# Reviewing a minibinder against chorismate lyase

The target was chorismate lyase from Thermoanaerobaculum. Its binding site comprised an exposed β-strand, the following loop and a neighbouring, partly helical patch. The binder was an 81-residue miniprotein.

Target sequence: MKTMIELSPSRASWPREFSADRPLMDIVASRFGQPPRFQVVSQRFLAVAGTSPTVERLSCYLVSGKPVSLHLVRFHPGALPPWFAGSFLAGERLGALLEGQGWPRQQLAVSFFPEASGLLAHLPWESLGFSAFPAWVRRFWVGEGGQRAVRVWEILPWSLWLPSALGGAQ

Starting binder: MIDYDKPMSKEELKEVFEEFIKGLKIMMENRKKPGSNFPDNLELIIYHGKKIEKFPIKGSPDQEDEDFEEVIKKIEEKIKE

Backbone model:
Amino acid sequence: MKTMIELSPSRASWPREFSADRPLMDIVASRFGQPPRFQVVSQRFLAVAGTSPTVERLSCYLVSGKPVSLHLVRFHPGALPPWFAGSFLAGERLGALLEGQGWPRQQLAVSFFPEASGLLAHLPWESLGFSAFPAWVRRFWVGEGGQRAVRVWEILPWSLWLPSALGGAQ
Amino acid sequence: MIDYDKPMSKEELKEVFEEFIKGLKIMMENRKKPGSNFPDNLELIIYHGKKIEKFPIKGSPDQEDEDFEEVIKKIEEKIKE
């Protein structure tokens, strides 16, 4: 007989703000009590014959020098306005590019990932210096005019985002 | 259906390289600004026939313009091949 119950995350167990059409920066700032610093960990330009090139960025938010969330962004530059693609390639934060554009987070979904799988399994996790998984992952699309042009994964490590068990002190 | 083994034409390769160089030049200038977001690891990856070519650039706020110019030169030489 097990002396403890193994708990698995579910839709009902994740923080409600993960399901909101809300910028992750605001969610991080609310959770950790300060605005995060943005850092681009890696950015790849992937080219395959007969297809549009793909830009892929892995980035994170840091609080007090420690990563607290990770973000994968993928798009074809030709599917977006030139100002978006150019600014993104120059290192601009996705959230900053979306400010004032009115592009809703389409098909927003939250899922539990016990480990990096599928597309996420091939990312350079070893360069992060901490374990990103298990995690809740927010997934959505954004794009001008309701287009599903930019695919986004926001990875919220479970150990950092669980409700505090320490009793409500700030 | 994506065929990763299909060779790229010279025109396709040139377009890919030119777009990457354009982005890289913008990043070179942006990295000089306070609070820049230059990637720690930047990479062009080309699937060209049965060959995968990678052009990695290590990110550092302290990297000299000459380091980026060297990568651009290597890519420009590839365009001529």
């Amino acid at each position: 007989m097990k002396t403890m119950i193994e708990l698995s995350p579910s839709r009902a167990s994740w923080p409600r703000e993960f399901s909101a059409d809300r910028p992750l920066m605001d969610i991080v700032a609310s959770r950790f009590g300060q605005p995060p610093r943005f850092q681009v960990v890696s950015q790849r330009f992937l080219a395959v014959a007969g297809t549009s090139p793909t830009v892929e960025r892995l980035s994170c938010y840091l609080v007090s020098g420690k990563p607290v969330s990770l973000h994968l962004v993928r798009f074809h530059p030709g599917a977006l306005p030139p100002w978006f693609a150019g600014s993104f390639l120059a290192g601009e934060r996705l959230g900053a590019l979306l400010e004032g554009q009115g592009w809703p987070r389409q098909q927003l979904a939250v899922s539990f990932f016990p480990e990096a799988s599928g597309l996420l399994a091939h990312l350079p996790w070893e360069s992060l210096g901490f374990s990103a998984f298990p995690a809740w992952v927010r997934r959505f699309w954004v794009g001008e005019g309701g287009q599903r042009a930019v695919r986004v994964w926001e990875i919220l490590p479970w150990s950092l985002w669980l409700p505090s068990a320490l009793g409500g002190a700030q | 259906m994506i065929d990763y083994d299909k060779p790229m034409s010279k025109e396709e390769l040139k377009e890919v390289f030119e777009e990457f160089i354009k982005g890289l030049k913008i990043m070179m200038e942006n990295r000089k600004k306070p609070g820049s977001n230059f990637p720690d690891n930047l990479e062009l990856i080309i699937y060209h026939g049965k060959k995968i070519e990678k052009f990695p650039i290590k990110g550092s706020p302290d990297q000299e313009d000459e380091d980026f110019e060297e990568v651009i030169k290597k890519i420009e030489e590839k365009i001529k091949e």

All structures and outcomes here were computed, and no affinity was measured.

Initially, the binder's first strand paired with the target strand through backbone hydrogen bonds between target V41 and A47. Its first helix lay across target F45, and its N-terminal loop covered target V48 and A49. Each candidate was built on the baseline, the best design up to that point.

## G23L + D40Q

Carrying G23L + D40Q, the binder formed a stronger predicted interaction than the starting design. In its first helix, G23 had only grazed target L89, whereas leucine reached target F45, as did binder M27. Binder loop residue Q40 kept the backbone bond to target V40 but traded aspartate's hydrogen bond with target Q39 for simple contact.

Covering an aromatic ring with a nonpolar, helix-friendly residue plausibly helped, although neither replacement was tested alone. Both entered the baseline.

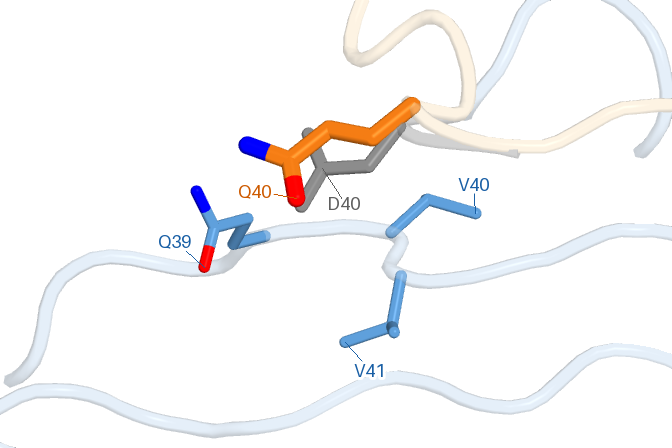
D40Q beside target Q39, V40 and V41, with the old side chain in gray, the new one in orange and target residues in blue. In every panel, a dashed line is a polar contact in that particular model; only those that persist from model to model count as bonds in the text.

## I2E + L23T + Q40E

The I2E + L23T + Q40E variant was predicted to lose much of the baseline's affinity. Binder T23 touched target L89 instead of F45, and binder M27 also left that ring. In the binder's loops, E2 only skimmed target V48, where isoleucine had rested, and E40 lost steady contact, including the backbone bond to target V40.

Thinner nonpolar cover and frayed strand pairing could both have contributed. The baseline stood.

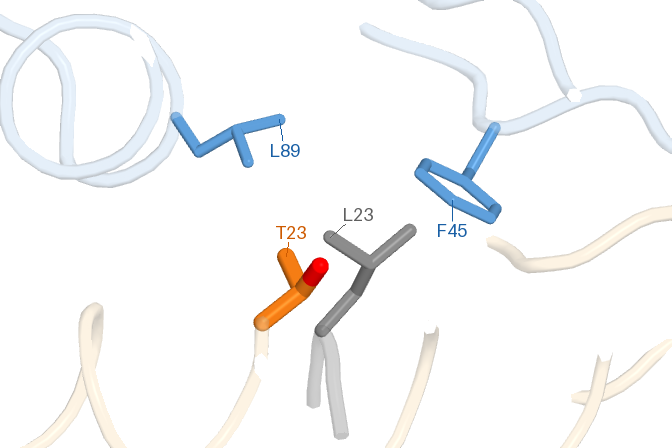
L23T with target F45 and L89.

## N41K + L42V + L44F

The binder bearing N41K + L42V + L44F engaged the target more tightly than the baseline in the prediction. All three lay in the pairing strand. Binder K41 kept the backbone pairing with target V41 and Q43, though asparagine's additional bond to V41 disappeared. Binder position 42 switched from target Q43 to F45, and binder F44 met that same ring, as leucine had.

Valine suits strands and phenylalanine offers a broad aromatic face, so better enclosure of target F45 was a reasonable explanation. All three were carried forward.

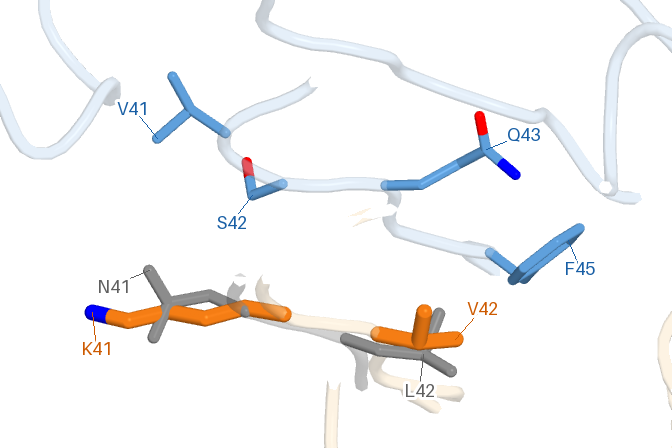
N41K and L42V along target V41, S42, Q43 and F45.

## F44L + Y47A

Relative to the baseline, F44L + Y47A greatly weakened the predicted association. Binder L44 still touched target F45. Further along the binder strand, A47 retained its backbone bond to target A47 but lost tyrosine's contact with target V48.

The pairing survived, suggesting that it needed support from large side chains. Neither replacement was kept.

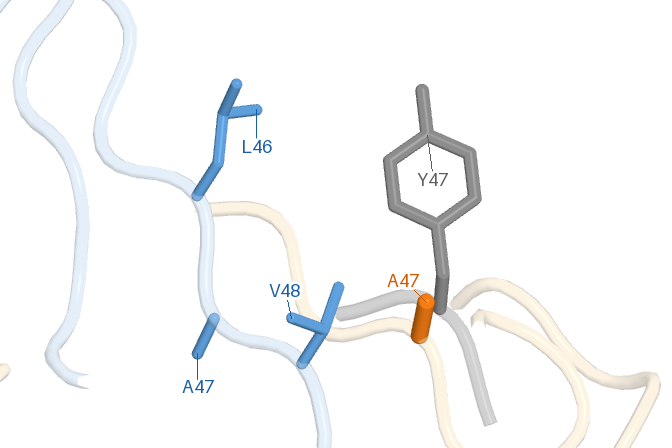
Y47A opposite target L46, A47 and V48.

## F20I + N30L + Y47F

Carrying F20I + N30L + Y47F, the binder formed a weaker modelled interaction than the baseline. In the binder helix, position 20 moved from target A47 to F45, and L30 settled against target S87 and A90, where asparagine had made little contact. Binder F47 preserved tyrosine's contacts.

Elsewhere, binder L23 lost target P77, binder M27 lost target F45, and binder S36 lost its hydrogen bond to target A90. The helix may have sat less favorably, and the baseline was retained.

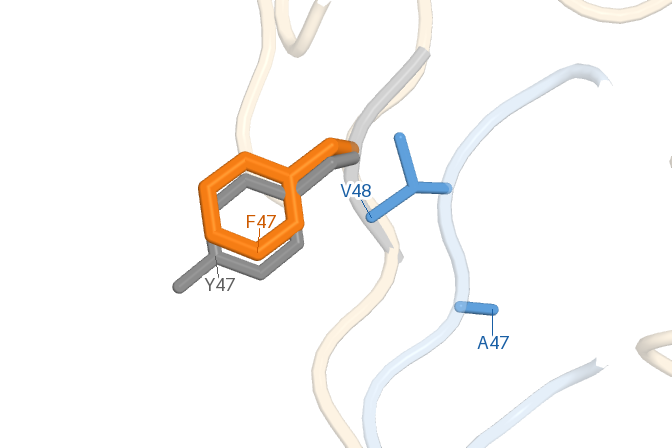
Y47F near target A47 and V48, with the old binder laid onto the new pose.

## N37Q + K41E + I45E

The N37Q + K41E + I45E variant was expected to lose affinity sharply. Binder loop residue Q37 hydrogen-bonded to the backbone of target F38, which asparagine had simply touched. In the binder strand, E41 kept lysine's contacts, while E45 stayed against target L46 and added a salt bridge to target R44.

The contacts did not explain the loss. Glutamate is a poorer strand former than isoleucine, and exposed salt bridges often yield little, which may have mattered. The candidate was dropped.

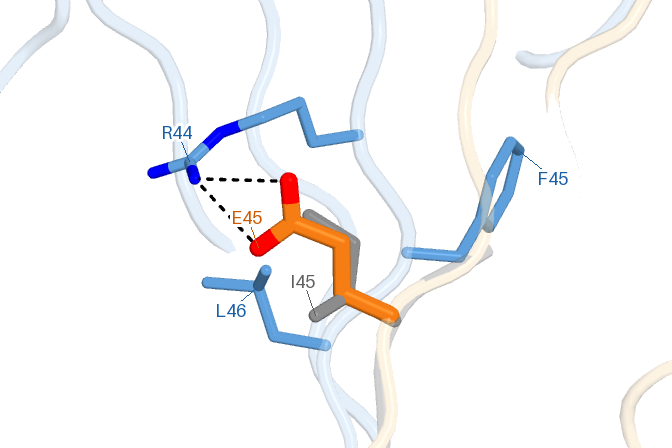
I45E facing target R44, F45 and L46.

## M8F + E12L + K41M

The binder bearing M8F + E12L + K41M was modelled to engage the target less tightly than the baseline. Binder loop residue F8 covered target A47, V48 and A49 as methionine had. On the binder helix, L12 gave up glutamate's contact with target A49 and its hydrogen bond to the target G50 backbone. Binder M41 stayed paired but left target S42.

Binder L23 and M27 also slipped from target P77 and F45, respectively, so the cost could not be localized. Nothing was carried forward.

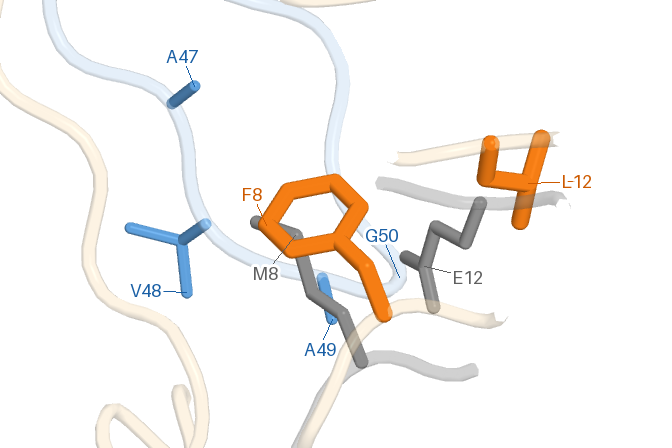
M8F and E12L around target A47, V48, A49 and G50.

## Y4D + K6N + I26R

Relative to the baseline, Y4D + K6N + I26R severely weakened the computed association. In the binder's N-terminal loop, D4 abandoned tyrosine's contact with target V48, while N6 still touched target A49. Binder helix position 26 stayed marginal, brushing target P77 and A85 instead of G86 and L89.

Uncovering the nonpolar valine was the most visible change and a possible cause. The baseline remained.

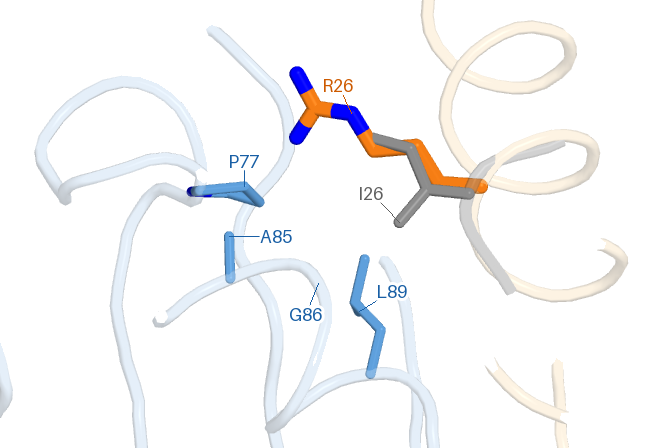
I26R near target P77, A85, G86 and L89.

## L23P + I45F

Carrying L23P + I45F, the binder formed a far weaker predicted interaction than the baseline. Binder P23 still touched target F45 but exchanged target P77 for L89. The phenylalanine at binder position 45 preserved the pairing and the contact with target L46, and added target R44.

Proline lacks the amide hydrogen needed within a helix, so distortion was a likely contributor. Both replacements were discarded.

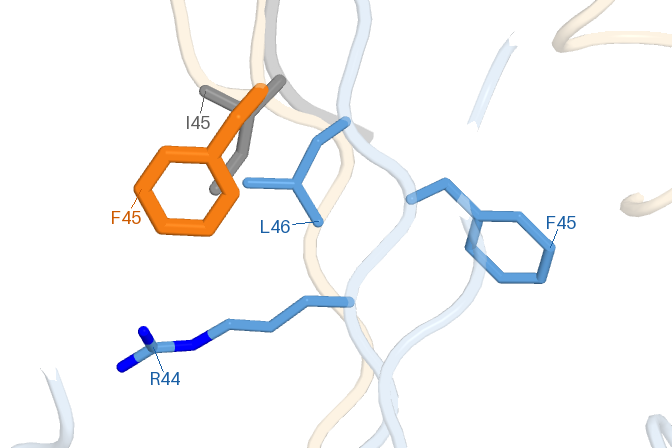
I45F alongside target R44, F45 and L46.

## F20Y + H48N + K54R

The F20Y + H48N + K54R variant was predicted to gain affinity over the baseline. Binder F20 had rested against target A47. Tyrosine kept that contact, reached target F45 and P53, and hydrogen-bonded to the backbone of target F45 and A47. Binder strand positions 48 and 54 had no steady target contact before or after.

The hydroxyl, supplying a polar partner within a nonpolar patch, was the likeliest source of the gain, though indirect effects of the other replacements remained possible. All three joined the baseline.

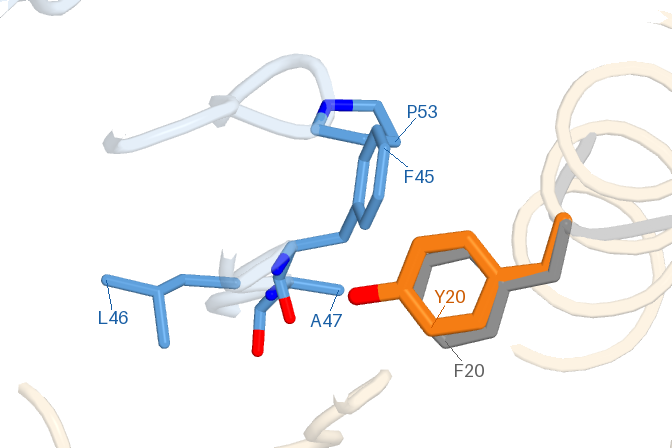
F20Y with target F45, L46, A47 and P53.

## Y4L + E43W

The binder bearing Y4L + E43W was computed to engage the target far less tightly than the baseline. Binder L4 still touched target V48. Binder W43 kept the strand's backbone bonds to target Q43 and F45 and leaned against target R44.

No lost contact accounted for this. Leucine may have covered the valine less fully than tyrosine, or removing a negative charge near the arginine may have hurt. The baseline was unchanged.

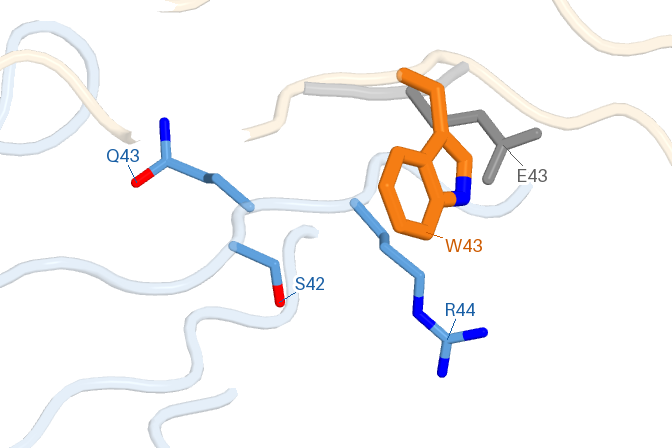
E43W across from target S42, Q43 and R44.

## M8F + S36M + N37H

Relative to the baseline, M8F + S36M + N37H left the predicted association about the same. Binder F8 again reproduced methionine's contacts. In the loop before the binder strand, M36 exchanged serine's hydrogen bond to target A90 for contact with target A90 and E92. Binder H37 stayed against target F38 and added hydrogen bonds to the backbone of target F38 and G91.

Binder E12 lost target A49 and G50, so gains and losses may have cancelled. The replacements were not adopted.

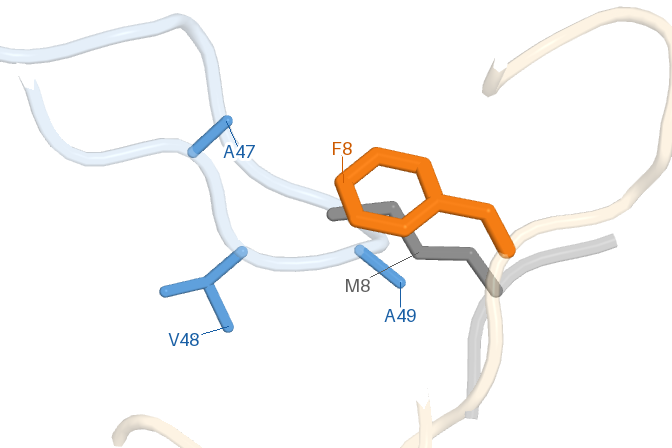
M8F over target A47, V48 and A49.

## M8T + E12D

Carrying M8T + E12D, the binder formed a weaker computed interaction than the baseline. Binder T8 only grazed target A49, giving up methionine's reach across target A47 to A49, and binder K6 also left A49. Binder D12 stayed beside target A49 and G50, now bonding to G50 through its own backbone.

A new backbone bond between binder Y47 and target A49 apparently could not offset the lost nonpolar cover. The baseline held.

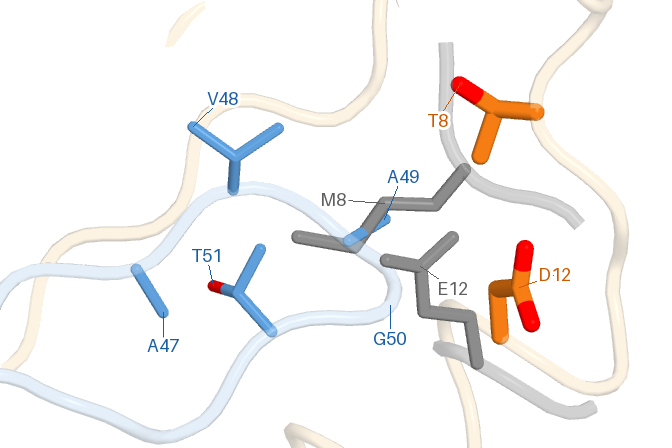
M8T and E12D beside the target stretch from A47 to T51.

## K6L + E12K + Y47P

The K6L + E12K + Y47P variant was predicted to lose a great deal of affinity against the baseline. Binder L6 left target A49, and binder K12 lost glutamate's hold on target A49 and G50. Binder P47 touched target A47 but forfeited both the backbone bond to it and the contact with target V48.

Proline cannot donate a backbone hydrogen bond, so this end of the interface probably loosened on several fronts. None of these replacements was kept.

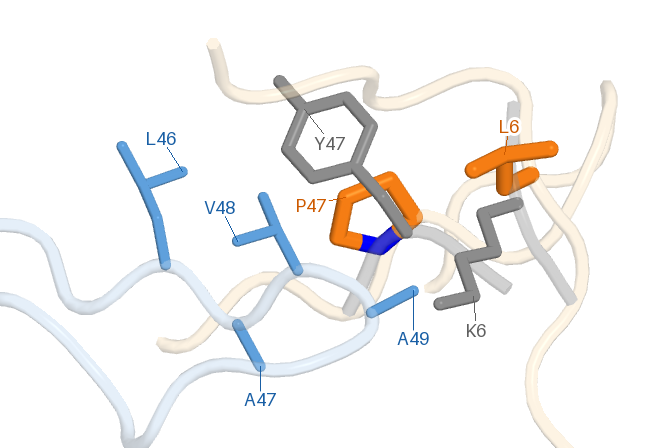
K6L and Y47P near target L46, A47, V48 and A49.

## M8A + I45Y

The binder bearing M8A + I45Y was expected to engage the target less tightly than the baseline. Binder A8 retained only a glancing contact with target A49, while binder I2 and K6 lost target V48 and A49, respectively. Binder Y45 kept isoleucine's contacts and added target R44.

As with threonine, a small residue at binder position 8 seemed to leave the N-terminal loop poorly seated. The baseline was kept.

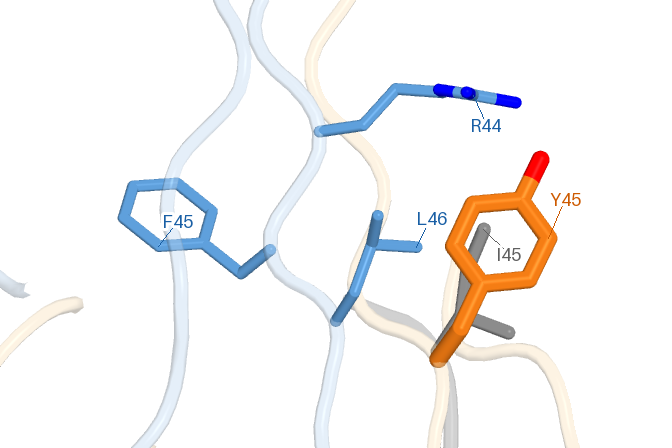
I45Y next to target R44, F45 and L46.

## The resulting design

The best design combined F20Y + G23L + D40Q + N41K + L42V + L44F + H48N + K54R. It was predicted to bind far better than the start, with a confidently modelled interface.

Final binder: MIDYDKPMSKEELKEVFEEYIKLLKIMMENRKKPGSNFPQKVEFIIYNGKKIERFPIKGSPDQEDEDFEEVIKKIEEKIKE

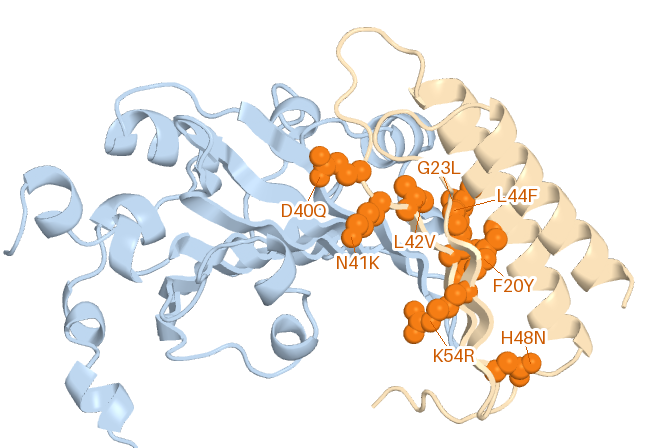
The final complex, with the target in pale blue, the binder in pale orange and side chains that differ from the start as orange spheres.

## What this target wants

The predictions favored continuous backbone pairing from binder Q40, K41, E43, I45 and Y47 to the target strand between V40 and A47. They also favored enclosing target F45 with large nonpolar side chains, here binder L23, M27 and F44, together with a tyrosine at binder position 20 that could hydrogen-bond to the target backbone.

Around target V48 and A49, the favored arrangement was nonpolar cover from binder I2, Y4 and Y47, plus a bulky residue at position 8: methionine or possibly phenylalanine. Binder E12 offered a polar link to target G50, while binder positions 36 and 37 appeared more tolerant.

Because replacements came in groups, individual preferences remained inferences. The predictions disfavored candidates that shrank binder positions 8 or 47, replaced Y4 or L23, or put proline in the helix or pairing strand. Those that added contact with target R44 through replacements at binder positions 43 or 45 all fell below their baselines.